Designing a nanobody against a bacterial DUF503 protein

The site on this bacterial DUF503 domain-containing protein posed a problem of mixed chemistry. Across a helix and neighboring strands, charged side chains lay beside nonpolar ones, so a binder had to cover greasy surface without stranding charges away from water. Every structure and binding outcome here came from computation, not experiment.

Target sequence: MTAVGLLTVDLQIPGSRSLKSKRKVVKSIVARLRQRFNVAVAEVDYLDKWQRCLIGVSAVSNDARHVDSQLRKALDSIEGMGLAVILDFEIEIL

Starting nanobody: EVQLVESGGGLVQAGESLRLSCAASGSLSNYRNVGWYRQPPGKQREGVAAITRGGQIYYAESVKGRFAISKANAKNTVYLQMNSLRPEDTAVYYCKVNRDWYSYWGQGTQVTVSS

A model of the two together, with the target as the first chain:
């Protein structure tokens, strides 16, 4: 049985003073998540904001508990990087 | 499960103040993020204010300087003080909390600001 989950994380990047500097932070977050987890990751909103981004993270597996565990770990990893501040998040198992 | 109950909404005139309250059924010490959202008539829901896990406070640009978010952990309550209200602040206001890895929404409270 195929299980799919989605994590959305609303982030503030304090001290970023340009789109270029924000994108460097976002690219670092995305790359670290892809390296550590078997997930798809993208910036999905606030693309024109210097200090804000919405990150989407998705996982697929044959076990919904594994999907949920992976997304929980991804959320904690984002928080632990210390590159951005979490304003809000949501995990949904589809 | 966490239940959230908003109160304090109503009809006010422009320039007046309202204080919204959001009573939570669980301990606020377990909450990672707390915030307020609003949905204006015919528009998408938008973020208004948040308190992060580290205590950092965020405001939407349209409310900055007029609204203040706070929480009282001893009362398991989140507040939104809304000053200098304008007709464009008319919306249903929702409390949202992030606890562990879950998100919970209140049912919403109507705020209507007349000129």
């Amino acid at each position: 049985m195929t299980a799919v989950g989605l994590l959305t994380v609303d982030l503030q990047i304090p001290g970023s003073r340009s789109l270029k500097s924000k994108r460097k932070v976002v690219k670092s977050i995305v790359a670290r998540l892809r390296q550590r987890f078997n997930v798809a990751v993208a910036e999905v909103d606030y693309l024109d904001k210097w200090q804000r981004c919405l990150i989407g993270v998705s996982a697929v597996s044959n076990d919904a508990r594994h999907v949920d565990s992976q997304l929980r770990k991804a959320l904690d990893s984002i928080e632990g990087m210390g590159l951005a501040v979490i304003l809000d998040f949501e995990i949904e198992i589809l | 499960e966490v239940q959230l109950v908003e109160s304090g909404g109503g009809l006010v005139q422009a320039g007046e103040s309202l204080r919204l309250s959001c009573a939570a059924s669980g301990s606020l010490s377990n909450y990672r993020n707390v915030g307020w959202y609003r949905q204006p008539p015919g528009k998408q829901r938008e973020g208004v204010a948040a308190i992060t896990r580290g205590g950092q406070i965020y405001y939407a640009e349209s409310v900055k300087g007029r609204f203040a978010i706070s929480k009282a952990n001893a009362k398991n309550t989140v507040y939104l003080q809304m000053n200098s209200l304008r007709p464009e602040d008319t919306a249903v206001y929702y409390c949202k909390v992030n606890r562990d890895w879950y998100s919970y929404w209140g049912q919403g409270t109507q705020v209507t600001v007349s000129s």

Residues are numbered sequentially along each chain, not by an antibody scheme. The target's helix presented R72, L75, D76 and E79, and its strands presented Q12, R52 and the stretch from V85 to I91. Below, target residues are always labeled as such, and all others belong to the nanobody. Each mutant was made from and compared with the reference, the best design up to that point.

1. Y58W, in CDR2, made predicted binding stronger. The tyrosine had packed against target R52 and L87 and hydrogen-bonded to the arginine. Tryptophan gave up that bond but kept the packing, while K96 gained a hydrogen bond to the backbone of target F89. The broader ring probably covered the leucine and the arginine's long side chain better. This mutant became the reference.

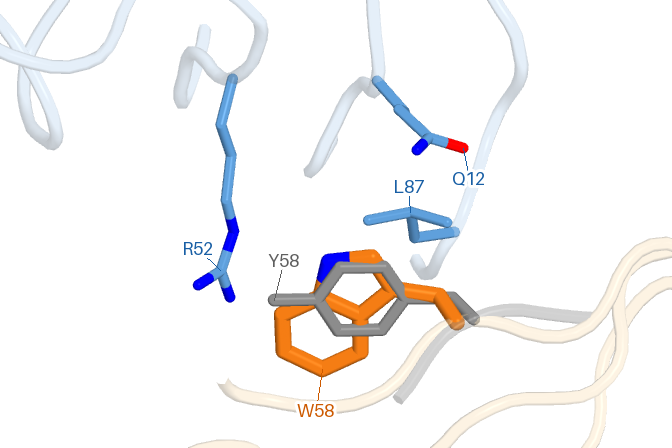
Y58W beside target Q12, R52 and L87, with the old side chain in gray, the new one in orange and target residues in blue. Only one of the repeated predictions is pictured each time, with dashes for its possible hydrogen bonds; some don't hold up in repeat predictions, and the text doesn't count them.

2. With D100F, in CDR3, predicted binding was weaker. The aspartate had only grazed target F89, and phenylalanine merely brushed target L75 and F89, while Q56 lost its packing on target V85. The ring apparently added nonpolar surface without finding a place to bury it. The swap was dropped.

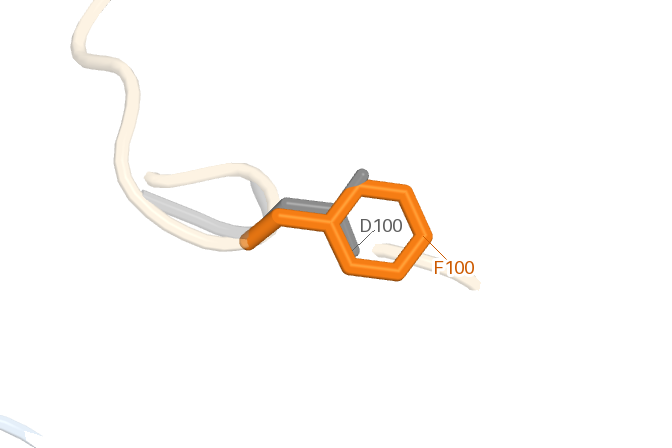
D100F, with no target residue near enough to be drawn.

3. N33Q+R53Y+W58F+Y102N gave much weaker predicted binding, and the reference stood. The swaps altered residues that had packed on target R52 and L87, formed a salt bridge with target E79 and hydrogen-bonded to target R72. The mutant could not be placed reliably on the target, and no single swap could be blamed.

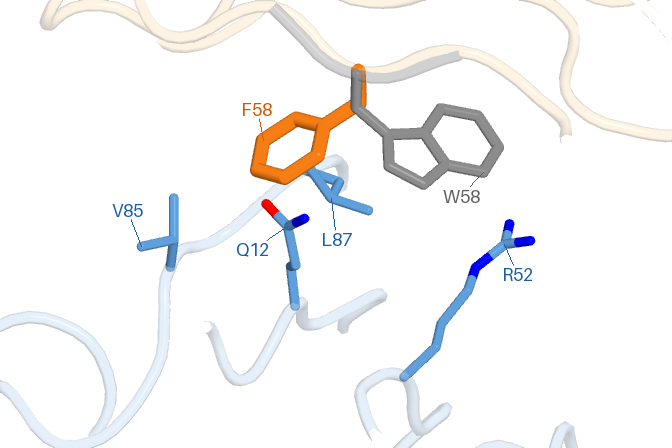
W58F overlaid on the reference pose, near target Q12, R52, V85 and L87.

4. For N33I+T52E+K96M+Y102D, predicted binding was far weaker, with no dependable pose. K96, in CDR3, had formed salt bridges with target D88 and E90, which methionine cannot do. T52E put a charge where threonine had packed on target V85 and L87. Removing a positive charge and adding negative ones plausibly suited this acidic site poorly, though the effects were not separated. None was kept.

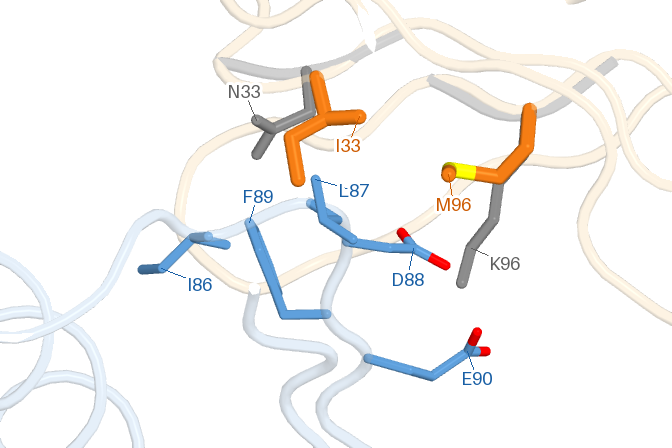
K96M and N33I overlaid on the reference pose, along target I86 to E90.

5. R32L, in CDR1, left predicted binding much weaker and was discarded. Arginine had packed against target L75 and F89 while forming salt bridges with target D76 and E79. No trustworthy pose emerged for leucine, which offers nonpolar surface but presumably lacked the reach and charge to engage the helix acids.

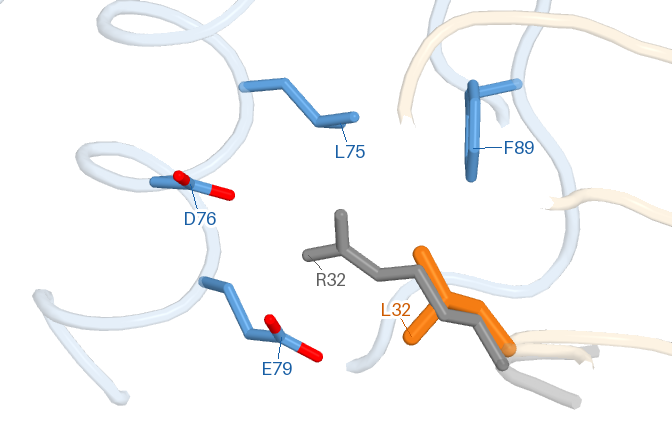
R32L overlaid on the reference pose, among target L75, D76, E79 and F89.

6. Predicted binding was far weaker for N33S+A50R+T52Y+R53Y, so the reference was retained. In CDR2, A50 had skimmed target L87, T52 had rested on target V85 and L87, and R53 had paired with target E79. Bulky replacements may have crowded the strand, but the modelled arrangement was too uncertain to show this.

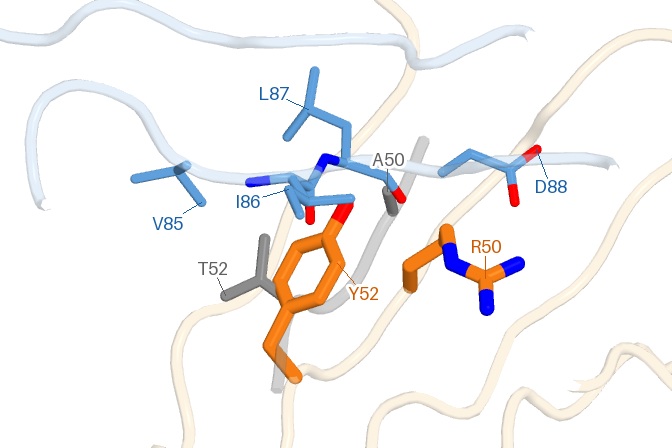
T52Y and A50R beside target V85, I86, L87 and D88.

7. The CDR3 swap S103F made predicted binding much weaker and was set aside. Serine had hydrogen-bonded to the backbone of target F89, and the mutant had no convincing pose. Phenylalanine lacks a hydroxyl and may have been too large to sit so near the strand.

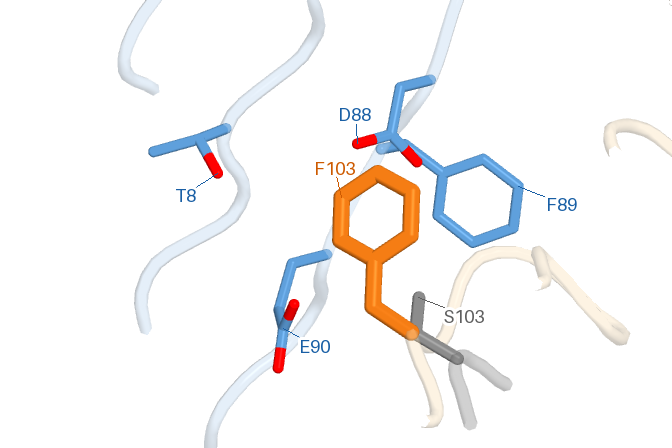
S103F overlaid on the reference pose, near target T8, D88, F89 and E90.

8. W58D led to far weaker predicted binding. Aspartate formed a salt bridge with target R52 and still touched target L87, but R53 lost its salt bridge to target E79, and W101 its packing on target I91. An exposed ion pair, competing with water, was probably a poor trade for a broad aromatic face. Tryptophan stayed.

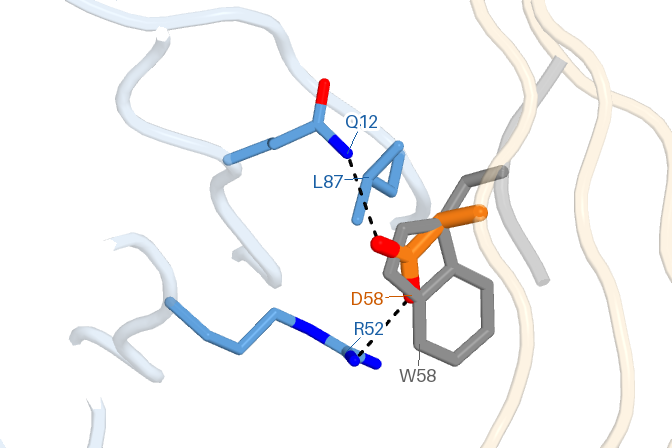
W58D beside target Q12, R52 and L87.

9. With R32N, predicted binding was much weaker, and the arginine was retained. The mutant's position on the target could not be settled. Short, neutral asparagine seemed unable to replace either the packing on target L75 and F89 or the salt bridges to target D76 and E79.

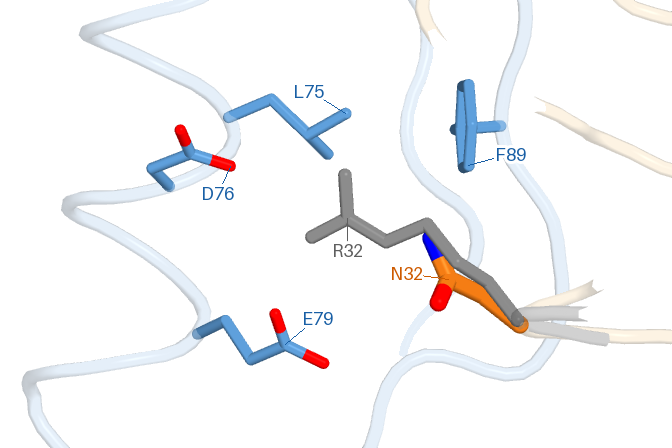
R32N overlaid on the reference pose, among target L75, D76, E79 and F89.

10. R53Y on its own produced far weaker predicted binding and was not kept. The salt bridge to target E79 gave way to a glancing contact. N33 also lost its packing on target L87, and K96 lost its bonds to target E90 and the backbone of target F89. These wider losses suggested that the stiff ring had disturbed how the nanobody sat.

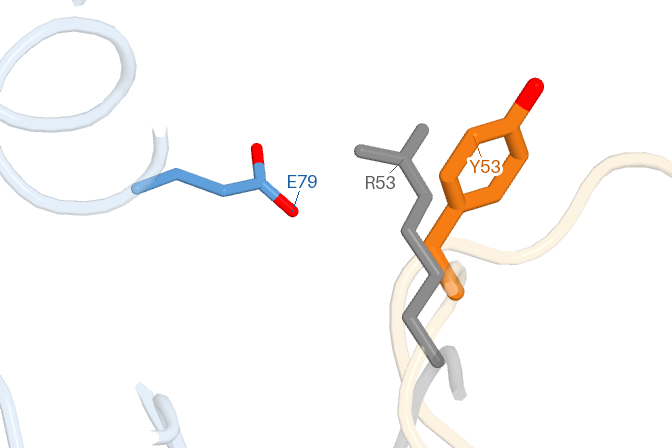
R53Y next to target E79.

11. Predicted binding was stronger with W101Y, in CDR3. Tryptophan had packed on target R72, D76 and I91 and hydrogen-bonded to the aspartate. Tyrosine preserved all of this and also packed on target L75. The slimmer ring probably fitted the helix more closely while still offering a hydrogen-bond donor. This mutant took over as the reference.

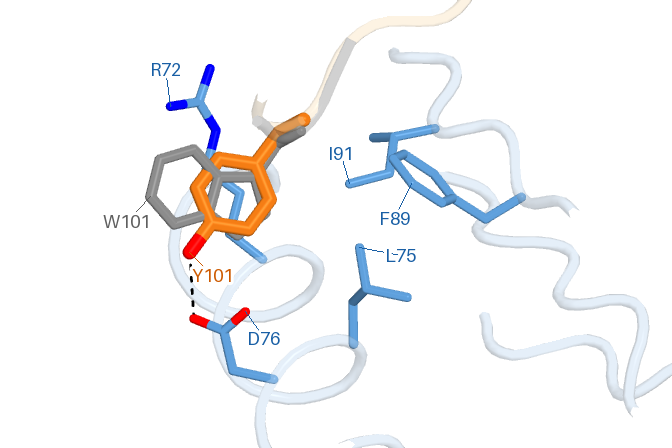
W101Y among target R72, L75, D76, F89 and I91.

12. N33V+R53K+Q56I+W58Y left predicted binding about the same, so the reference did not change. V33 packed on target I86 as well as L87, and I56 kept the contact with target V85. Y58 regained the hydrogen bond to target R52 but lost tryptophan's packing on target Q12, and K53 made no lasting contact. Elsewhere, Y37 and T52 lost packing, and S103 moved its hydrogen bond from the backbone of target F89 to target E90. Gains and losses may have canceled.

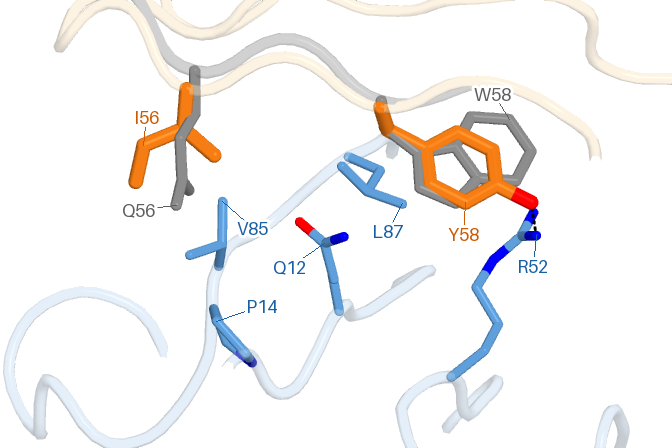
W58Y and Q56I near target Q12, P14, R52, V85 and L87.

13. N33V+R53K+R99I+D100E gave stronger predicted binding and became the reference. Valine packed on target L87 as asparagine had, perhaps a better nonpolar match. K53 gave up the salt bridge to target E79, so that bridge appeared dispensable here. Position 99 still made no stable contact, and E100 only grazed target L75 and F89. Y37 and T52 lost packing, and S103 lost its backbone hydrogen bond. The contacts did not explain the gain, which belonged to the swaps as a group.

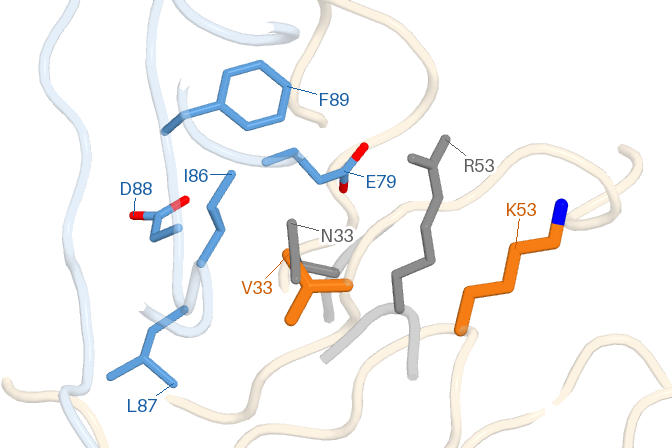
N33V and R53K near target E79 and I86 to F89.

14. When R32L was made in this new reference, predicted binding was much weaker. Leucine packed on target I86 and F89, but the contact with target L75 and the salt bridges to target D76 and E79 were gone. Packing on the strand apparently could not replace a hold on the helix, and the swap was dropped.

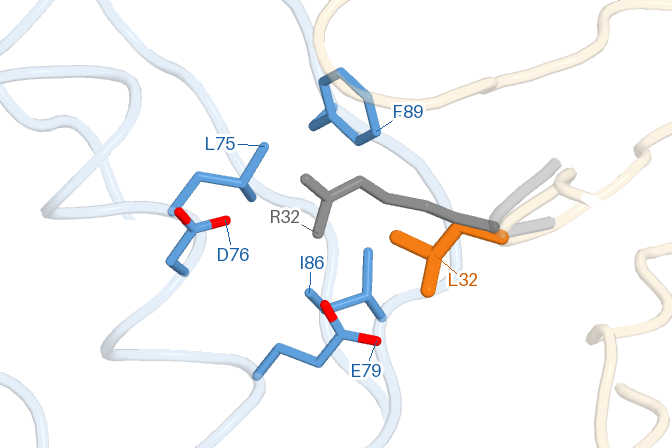
R32L among target L75, D76, E79, I86 and F89.

15. R32N in the same background gave far weaker predicted binding and was discarded. Where arginine had linked the target's helix and strand, asparagine held no persistent contact. Polarity without length or charge seemed insufficient.

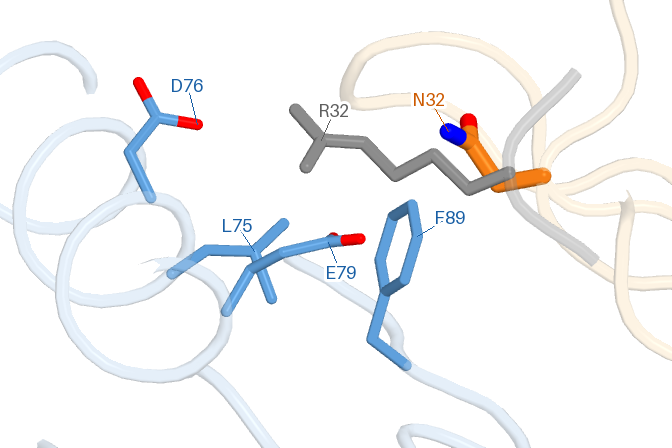
R32N among target L75, D76, E79 and F89.

16. For V33F+A50E+W58G+Y101F, predicted binding was much weaker, and the reference held. Glycine removed the ring that had covered target Q12, R52 and L87, and F101 lacked the hydroxyl to bond with target D76. The other swaps put bulk and charge beside target L87. Any of these could have contributed, and no reliable pose was found.

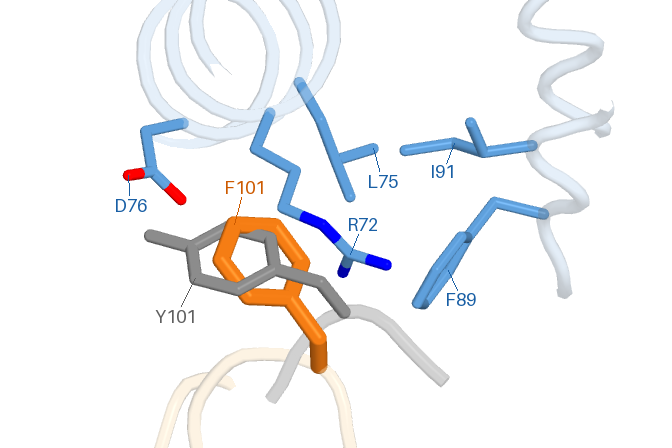
Y101F overlaid or modelled among target R72, L75, D76, F89 and I91.

17. T52G+N98Y+Y101N+S103P resulted in far weaker predicted binding and was not adopted. N98 had hydrogen-bonded to target D88 and the backbone of target F89, Y101 had lain against the helix, and S103 had bonded to target E90. Changing them together probably disrupted the CDR3 contact surface, but the pose was too doubtful to apportion the loss.

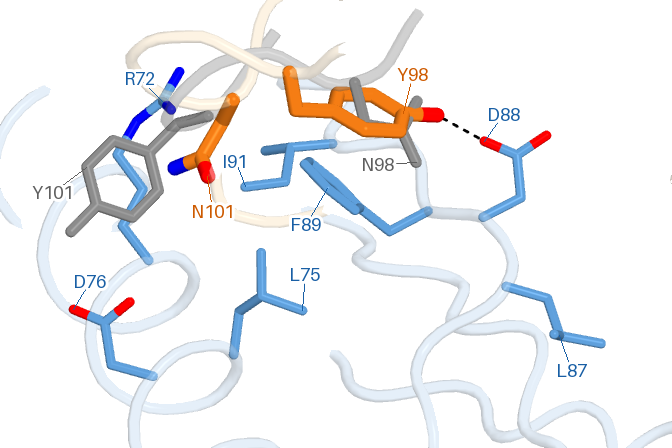
Y101N and N98Y near target R72, L75, D76, L87, D88, F89 and I91.

The best design was mutant 13, carrying N33V+R53K+Y58W+R99I+D100E+W101Y relative to the start. Its predicted binding was far stronger than that of the starting nanobody, and its interface was modelled with confidence.

Final nanobody: EVQLVESGGGLVQAGESLRLSCAASGSLSNYRVVGWYRQPPGKQREGVAAITKGGQIWYAESVKGRFAISKANAKNTVYLQMNSLRPEDTAVYYCKVNIEYYSYWGQGTQVTVSS

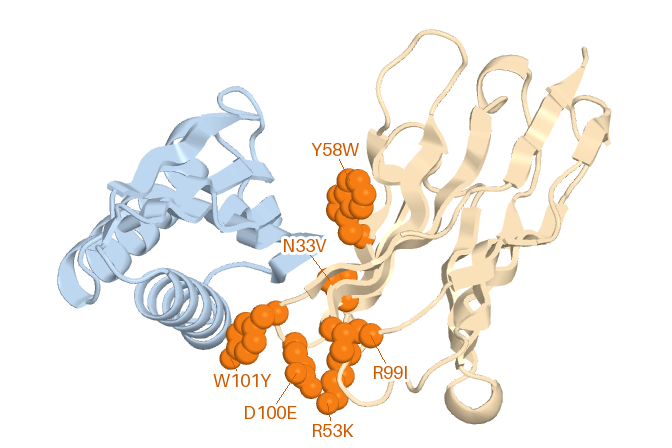
The final complex, with the target in pale blue, the nanobody in pale orange and side chains that differ from the start as orange spheres.

Against the target's helix, the predictions favored arginine at nanobody position 32, long enough to pack on target L75 and F89 and charged to pair with target D76 and E79. They also favored tyrosine at 101, combining ring packing with a hydrogen bond to target D76. At 58 they favored a large aromatic, preferably tryptophan, over target Q12, R52 and L87.

The best model also held the strand's acids with complementary groups: K96 paired with target D88 and E90, Y37 and N98 bonded to target D88, and a small S103 bonded to target E90. V33 and Q56 rested on target L87 and V85, and Y102 bonded to target R72. Apart from S103, these positions were not tested by single swaps, so their preferences were less certain.

The predictions disfavored shorter neutral residues at 32, aspartate at 58, tyrosine at 53, and phenylalanine at 100 or 103. An aromatic swap improved predicted binding only where a ring already lay against the target.